An antibody Fv against isomaltosyltransferase

A tryptophan in a surface loop marks one site on the isomaltosyltransferase (ctsY) of Sporosarcina globispora. The site is built mostly of loops, and besides this broad indole ring it offers a histidine, several acidic side chains and a run of small residues.

Target sequence: VEYEAEFGVQSGVSTNTNHAGYTGTGFVDGFETLGDNVAFDVSVKAAGTYTMKVRYSSGAGNGSRAIYVNNTKVTDLALPQTTSWDTWGTATFSVSLSTGLNTVKVSYDGTSSLGINFDNIAIV

Starting antibody Fv: VH: QVQLQESGPGLVKPSETLSLTCTVSGFSITSYVVHWVRQAPGKGLEWLGVIMTKGNTDYNTPFTSRLTISVDTSKNQFSLKLSSVTAADTAVYYCARQWRGYSYGPFDYWGQGTLVTVSS VL: EIVLTQSPDFQSVTPKEKVTITCRASQSIGSDLHWYQQKPDQSPKLLIKVASQSISGIPSRFSGSGSGTDFTLTINSLEAEDAATYYCHQSYSRPLTFGQGTKLEIK

In silico complex, binder last:
Amino acid sequence: VEYEAEFGVQSGVSTNTNHAGYTGTGFVDGFETLGDNVAFDVSVKAAGTYTMKVRYSSGAGNGSRAIYVNNTKVTDLALPQTTSWDTWGTATFSVSLSTGLNTVKVSYDGTSSLGINFDNIAIV
Amino acid sequence: QVQLQESGPGLVKPSETLSLTCTVSGFSITSYVVHWVRQAPGKGLEWLGVIMTKGNTDYNTPFTSRLTISVDTSKNQFSLKLSSVTAADTAVYYCARQWRGYSYGPFDYWGQGTLVTVSS
Amino acid sequence: EIVLTQSPDFQSVTPKEKVTITCRASQSIGSDLHWYQQKPDQSPKLLIKVASQSISGIPSRFSGSGSGTDFTLTINSLEAEDAATYYCHQSYSRPLTFGQGTKLEIK
Repeated sequence: VEYEAEFGVQSGVSTNTNHAGYTGTGFVDGFETLGDNVAFDVSVKAAGTYTMKVRYSSGAGNGSRAIYVNNTKVTDLALPQTTSWDTWGTATFSVSLSTGLNTVKVSYDGTSSLGINFDNIAIV
Repeated sequence: QVQLQESGPGLVKPSETLSLTCTVSGFSITSYVVHWVRQAPGKGLEWLGVIMTKGNTDYNTPFTSRLTISVDTSKNQFSLKLSSVTAADTAVYYCARQWRGYSYGPFDYWGQGTLVTVSS
Repeated sequence: EIVLTQSPDFQSVTPKEKVTITCRASQSIGSDLHWYQQKPDQSPKLLIKVASQSISGIPSRFSGSGSGTDFTLTINSLEAEDAATYYCHQSYSRPLTFGQGTKLEIK
């Protein structure tokens, strides 16, 4: 199931369309201040380990973003440089989710680096 | 204390290569992207290109055959070379730091600029 | 290439007046429009980013508005030190481009 960044709850960030290849109606940029984030309500039928995929672009270099599940930081996800700002990559990690509703955030916090263009997440 | 400072020869002969450096301090060159911009006397601002933190570049189309932008991380220096210059290349040359958080963005700090005159 | 057209090219203004400078883009650029002030023999100085966002250290009399193709820089109660050339700048796509400039002089 894919969750588009531009339809998440945006805090301190905004939707842009100035690079092609995004899904949906755009992507999110403007991660410039500590605490800037996009939040998603992710519902699963069973508690367990899921694969989270983050689709992003990082044309200036190797970036990173903090991932929170239910207000607990679960990782600093590496976002390796993409070939350009016009190409998109996917970063993948395993995440533990509870039955029912989980709040997942992609956040710029004190361990995050660089600007990135954030397109979507997928939970599989 | 972010600073950028351009340096290089003020006079270049036609057909030769213009070579400039931009020495930076007060920020990590692995965390910020630097652009080159020029301004012909009495004219507006013209973007030349950008170098990304890993050394890849994007150049403005008219300059793709003549322009090289590079970085020396050990010296905190960016370099610009523009080959086969003509009088039309006479300008003040600036290096400028891009505001973080965007693919391309505004330039928050500029060097003071260095005038290069192309004259025989 | 995205052309930015500023209006007016030149304006002679009286201190304390409200001054409006416009920038029109040849295609939609969302909010990826920035404003700079350049005084004679100086580097450009960033005034407003992302159409309307303020910059620390810039007097509050400077404000920006607009989105898409039509953008405005407003100087609310002009001061003598505001005599300068003003440029808009788009960062929406390569090549990055600037408007032709608007020169303000004090009457």

The structures and outcomes described here are all computed, and none has been measured. Residues are numbered sequentially along each chain, without an antibody numbering scheme. Those of the antibody are marked heavy-chain or light-chain, and the rest belong to the target. Each step makes one edit to the parent sequence, the best design up to that point.

In the starting model, CDR-H3 lies across H19, D29, G30, E32 and W85 of the target, while CDR-H2 meets A60 and Q81. The light chain adds polar contacts with N16, N18, E32 and D86.

The first step, heavy-chain Y104W, comes out far behind in the prediction. The original CDR-H3 tyrosine only grazes the target's H19, yet with tryptophan the antibody cannot be placed reliably on the target. So light a contact hardly explains so large a loss, although the wider ring may not fit the space available to the loop. Tyrosine stays.

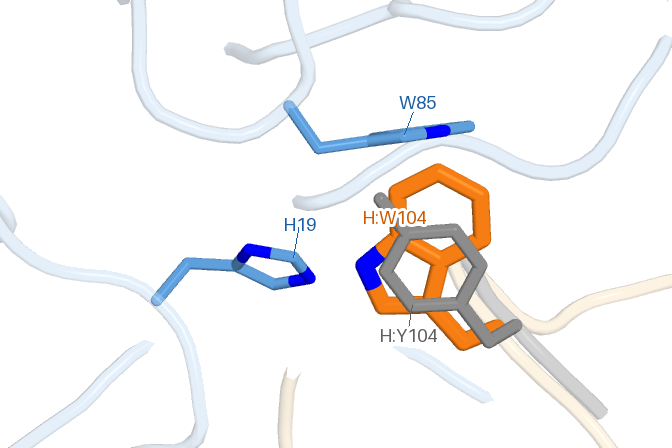
Heavy-chain Y104W beside target H19 and W85, with the old side chain in gray, the new one in orange and target residues in blue. Throughout, dashed lines are the polar contacts of just the one model drawn; only those that persist from model to model count as bonds in the text.

Next door, heavy-chain S103A is predicted to be very harmful. The serine hydrogen-bonds to H19 and rests against both H19 and W85, whereas the alanine variant has no dependable binding geometry. Alanine differs only in lacking the hydroxyl, which suggests that this group helps to seat the loop. The edit is set aside.

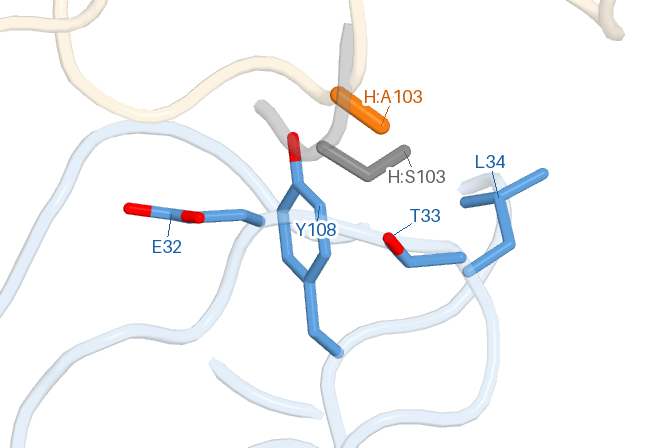
Heavy-chain S103A, with the old binder laid onto the new pose and target E32, T33, L34 and Y108 drawn.

Light-chain V50Q, in CDR-L2, comes out ahead in the prediction. Neither valine nor glutamine keeps a steady hold on the target, and the contact gained lies on the other chain, between heavy-chain T53 and target L114. The effect may be indirect, but the contacts do not establish a cause. Glutamine enters the parent sequence.

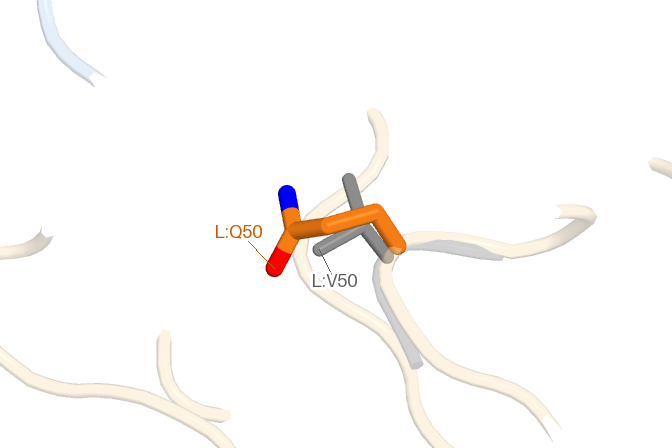
Light-chain V50Q, with no target residue near enough to be drawn.

In CDR-H2, heavy-chain K54S is predicted to be harmless, though no improvement. Lysine leans on Q81, while serine instead forms a backbone-to-backbone hydrogen bond with A60. The bond from heavy-chain N56 to Q81 is lost, so the changes may cancel. The parent sequence keeps lysine.

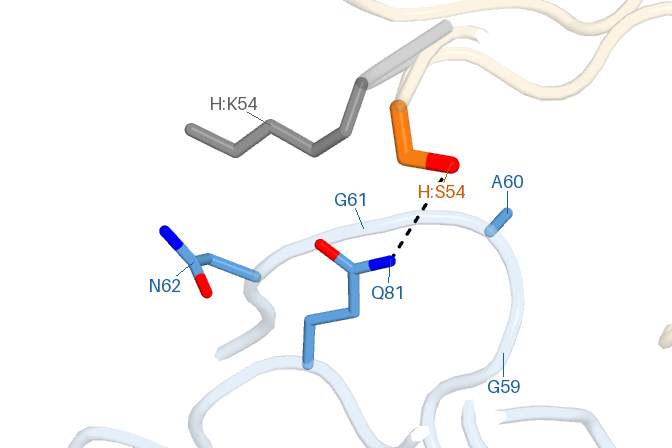
Heavy-chain K54S near target G59, A60, G61, N62 and Q81.

With heavy-chain K54N, the prediction comes out about level. Asparagine hydrogen-bonds to Q81 where lysine only leaned on it, bonds to the backbones of G59 and A60, and fits against A60 and G61. Meanwhile heavy-chain N56 loses Q81 and heavy-chain T53 leaves L114. The richer local network appears to come at its neighbours' expense, and the edit is not kept.

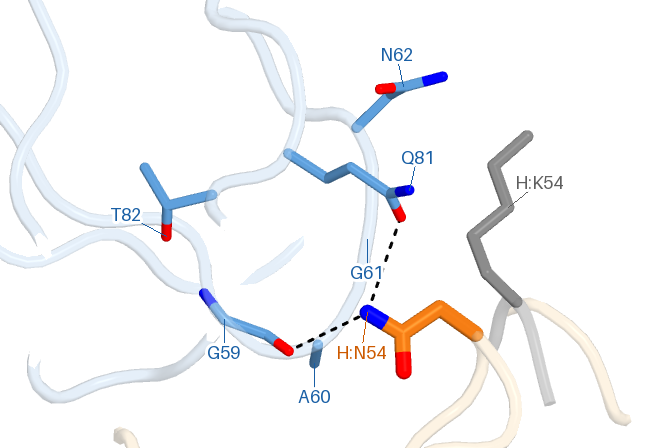
Heavy-chain K54N with target G59 to N62, Q81 and T82.

Heavy-chain K54G also makes little predicted difference. Glycine gives up the contact with Q81 and takes the backbone bond to A60. Heavy-chain S31 and Y32 now reach target S113, and the former also bonds to the L114 backbone, but the links from heavy-chain N56 to Q81, light-chain D32 to N16 and light-chain R94 to D86 disappear. Lysine remains, although its side chain seems dispensable.

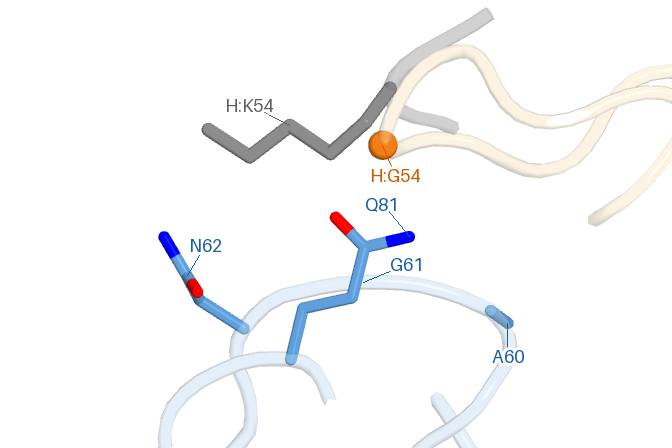
Heavy-chain K54G facing target A60, G61, N62 and Q81.

Heavy-chain M52F, in the same loop, is predicted to be neutral. Methionine touches A60, and phenylalanine extends that contact to W85. Light-chain Y92 gains a hydrogen bond to the T17 backbone, while heavy-chain T53 parts from L114. Reaching the target's tryptophan brings no net benefit in this variant, so the parent sequence is unchanged.

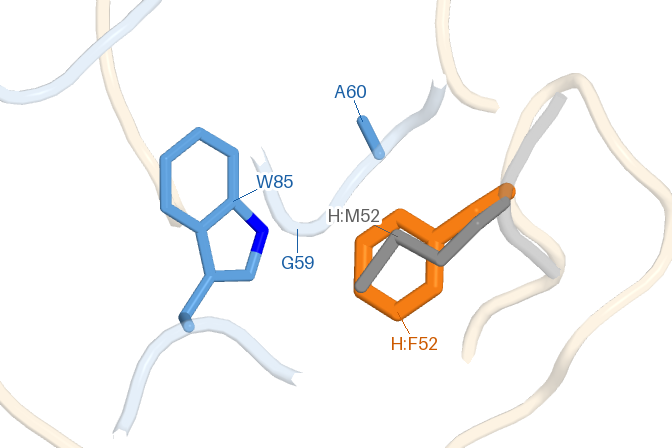
Heavy-chain M52F alongside target G59, A60 and W85.

Back in CDR-H3, heavy-chain S103L falls far behind in the prediction. Leucine cannot supply the serine's hydrogen bond to H19, and no trustworthy arrangement of the complex emerges. Added hydrophobic surface apparently does not replace the hydroxyl, and its bulk may also crowd H19 and W85. Serine is retained.

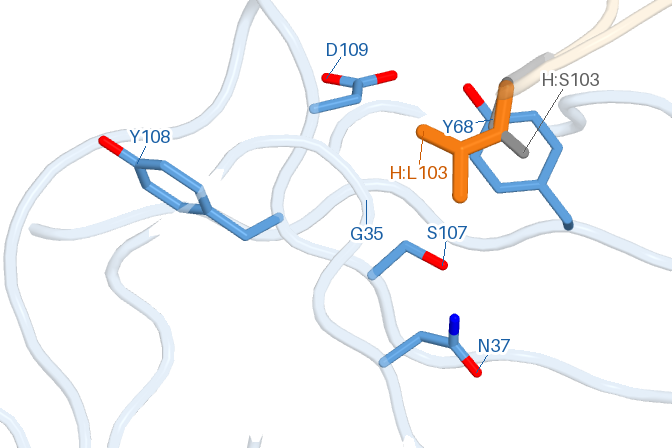
Heavy-chain S103L, with the old binder laid onto the new pose near target G35, N37, Y68 and S107 to D109.

Heavy-chain M52W is predicted to be helpful. Where methionine meets only A60, tryptophan spans A60 and W85, and the contact with L114 passes from heavy-chain T53 to heavy-chain R100. Phenylalanine reaches the same target residues without a gain, so the advantage may lie in how the larger indole fills the space, or in the accompanying shift at L114. The edit joins light-chain V50Q in the parent sequence.

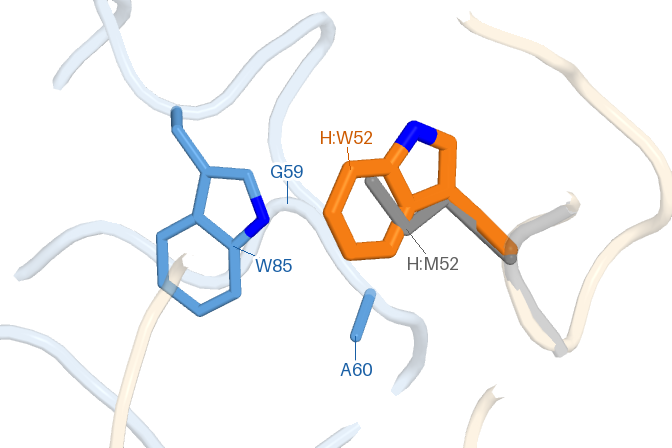
Heavy-chain M52W with target G59, A60 and W85.

The next step, heavy-chain R100Y in CDR-H3, draws level with this new parent sequence in the prediction. Arginine here hydrogen-bonds to Y108 and lies against L114. Tyrosine does both, and adds packing with Y108 and a bond to the L114 backbone. Further contacts form with G61, H19 and T17, but heavy-chain G101 loses its backbone bond to G30 and heavy-chain Y102 leaves D29. Those losses may offset the gains, and the edit is not carried forward.

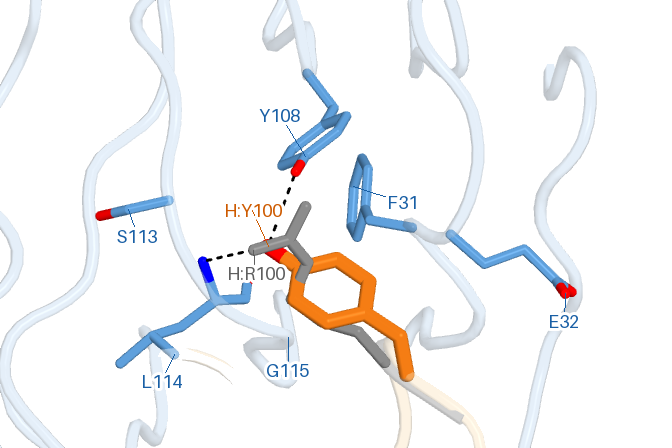
Heavy-chain R100Y among target F31, E32, Y108 and S113 to G115.

Heavy-chain S103T is predicted to be severely harmful. Threonine keeps a hydroxyl, yet the serine's fit against H19 and W85 gives way to an uncertain placement of the antibody. A hydroxyl alone is therefore not enough, perhaps because the extra methyl group crowds the rings or turns the hydroxyl away. Serine again stays.

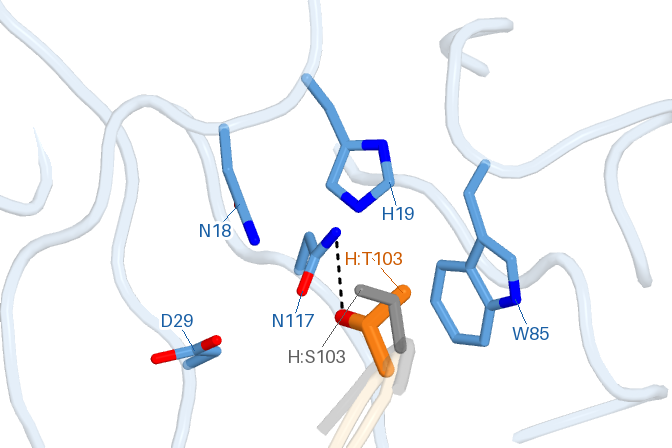
Heavy-chain S103T with target N18, H19, D29, W85 and N117.

For heavy-chain R100H, the prediction is essentially unchanged. Histidine trades the arginine's contacts with Y108 and L114 for packing against E32 and a hydrogen bond to its backbone, and heavy-chain Y104 settles against H19. The exchange looks even, and the parent sequence stands.

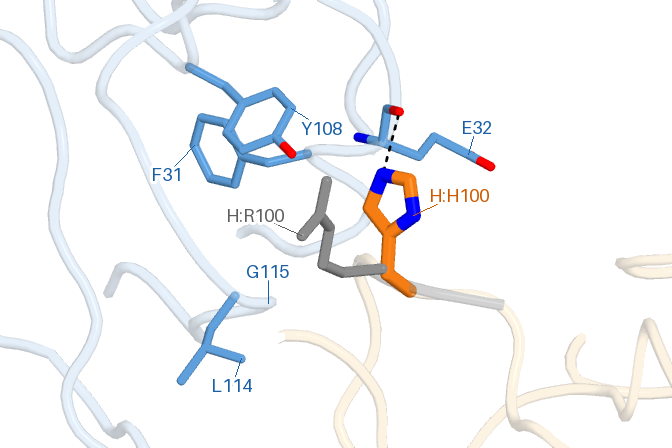
Heavy-chain R100H near target F31, E32, Y108, L114 and G115.

Heavy-chain R100F comes out slightly ahead in the prediction. Phenylalanine forgoes the hydrogen bond to Y108 and lays its ring against E32, Y108 and L114 together, while heavy-chain Y104 again meets H19. It covers more of this patch than histidine and, unlike tyrosine, preserves the loop's contacts with D29 and G30, which may explain its small edge. It is adopted into the parent sequence.

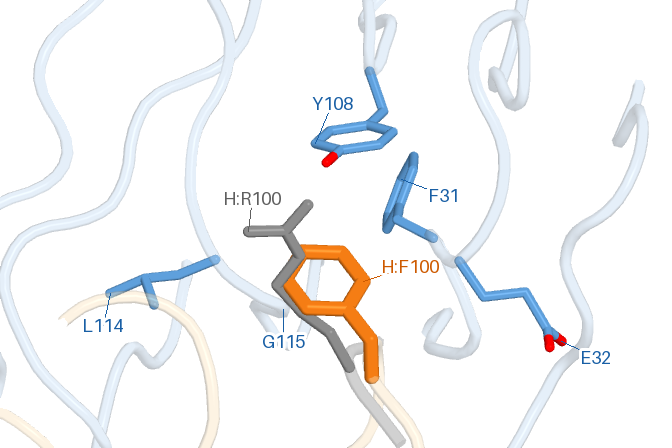
Heavy-chain R100F beside target F31, E32, Y108, L114 and G115.

Heavy-chain F100E is predicted to be harmful. Glutamate still touches L114 and hydrogen-bonds to the backbones of L114 and G115, but it no longer covers E32 or Y108. Heavy-chain Y104 also loses H19, and the salt bridge from light-chain R94 to D86 breaks. Reduced packing and a negative charge near the acidic E32 are plausible causes. Phenylalanine is kept.

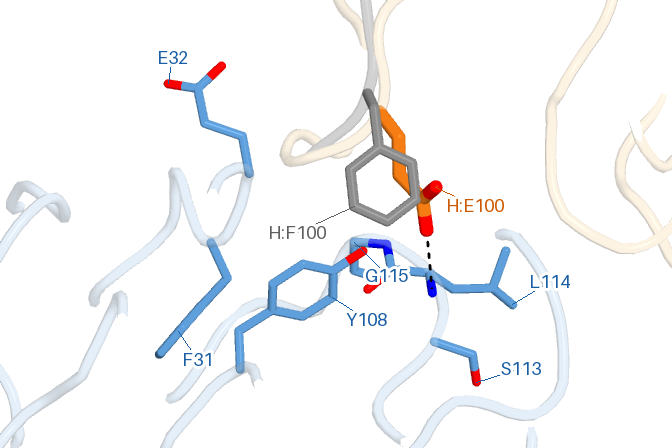
Heavy-chain F100E with target F31, E32, Y108 and S113 to G115.

The best design of the series combines light-chain V50Q with heavy-chain M52W/R100F. It comes out far ahead of the start in the prediction, and its interface is modelled with confidence.

Final sequence: VH: QVQLQESGPGLVKPSETLSLTCTVSGFSITSYVVHWVRQAPGKGLEWLGVIWTKGNTDYNTPFTSRLTISVDTSKNQFSLKLSSVTAADTAVYYCARQWFGYSYGPFDYWGQGTLVTVSS VL: EIVLTQSPDFQSVTPKEKVTITCRASQSIGSDLHWYQQKPDQSPKLLIKQASQSISGIPSRFSGSGSGTDFTLTINSLEAEDAATYYCHQSYSRPLTFGQGTKLEIK

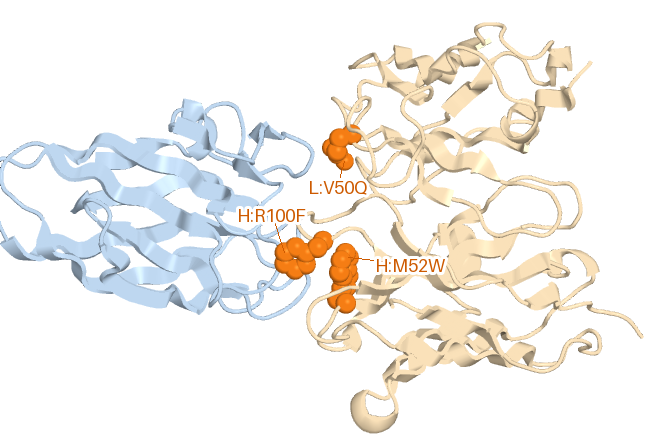
The whole final complex, with the target in pale blue, the binder in pale orange and the side chains changed by light-chain V50Q and heavy-chain M52W/R100F as orange spheres.

The predictions favor a binder that holds heavy-chain S103 against the target's H19 and W85, with tyrosine beside it at heavy-chain 104. Around this centre, heavy-chain W99 and Y102 and light-chain K49 engage E32, while heavy-chain G101 and T53 pair with the backbones of G30 and A60. Light-chain D32, Y92 and R94 meet N16, N18 and D86. These surrounding contacts appear in both the starting and final models, although no edit tests them directly.

Aromatic side chains are favored where they can span several target residues: tryptophan at heavy-chain 52 over A60 and W85 and, by a slight margin, phenylalanine at heavy-chain 100 over E32, Y108 and L114. Glutamine is preferred to valine at light-chain 50 for no clear reason, and heavy-chain 54 accepts lysine, serine, asparagine or glycine about equally. The predictions argue against glutamate at heavy-chain 100, and most strongly against tryptophan at heavy-chain 104 or alanine, leucine or even threonine in place of heavy-chain S103.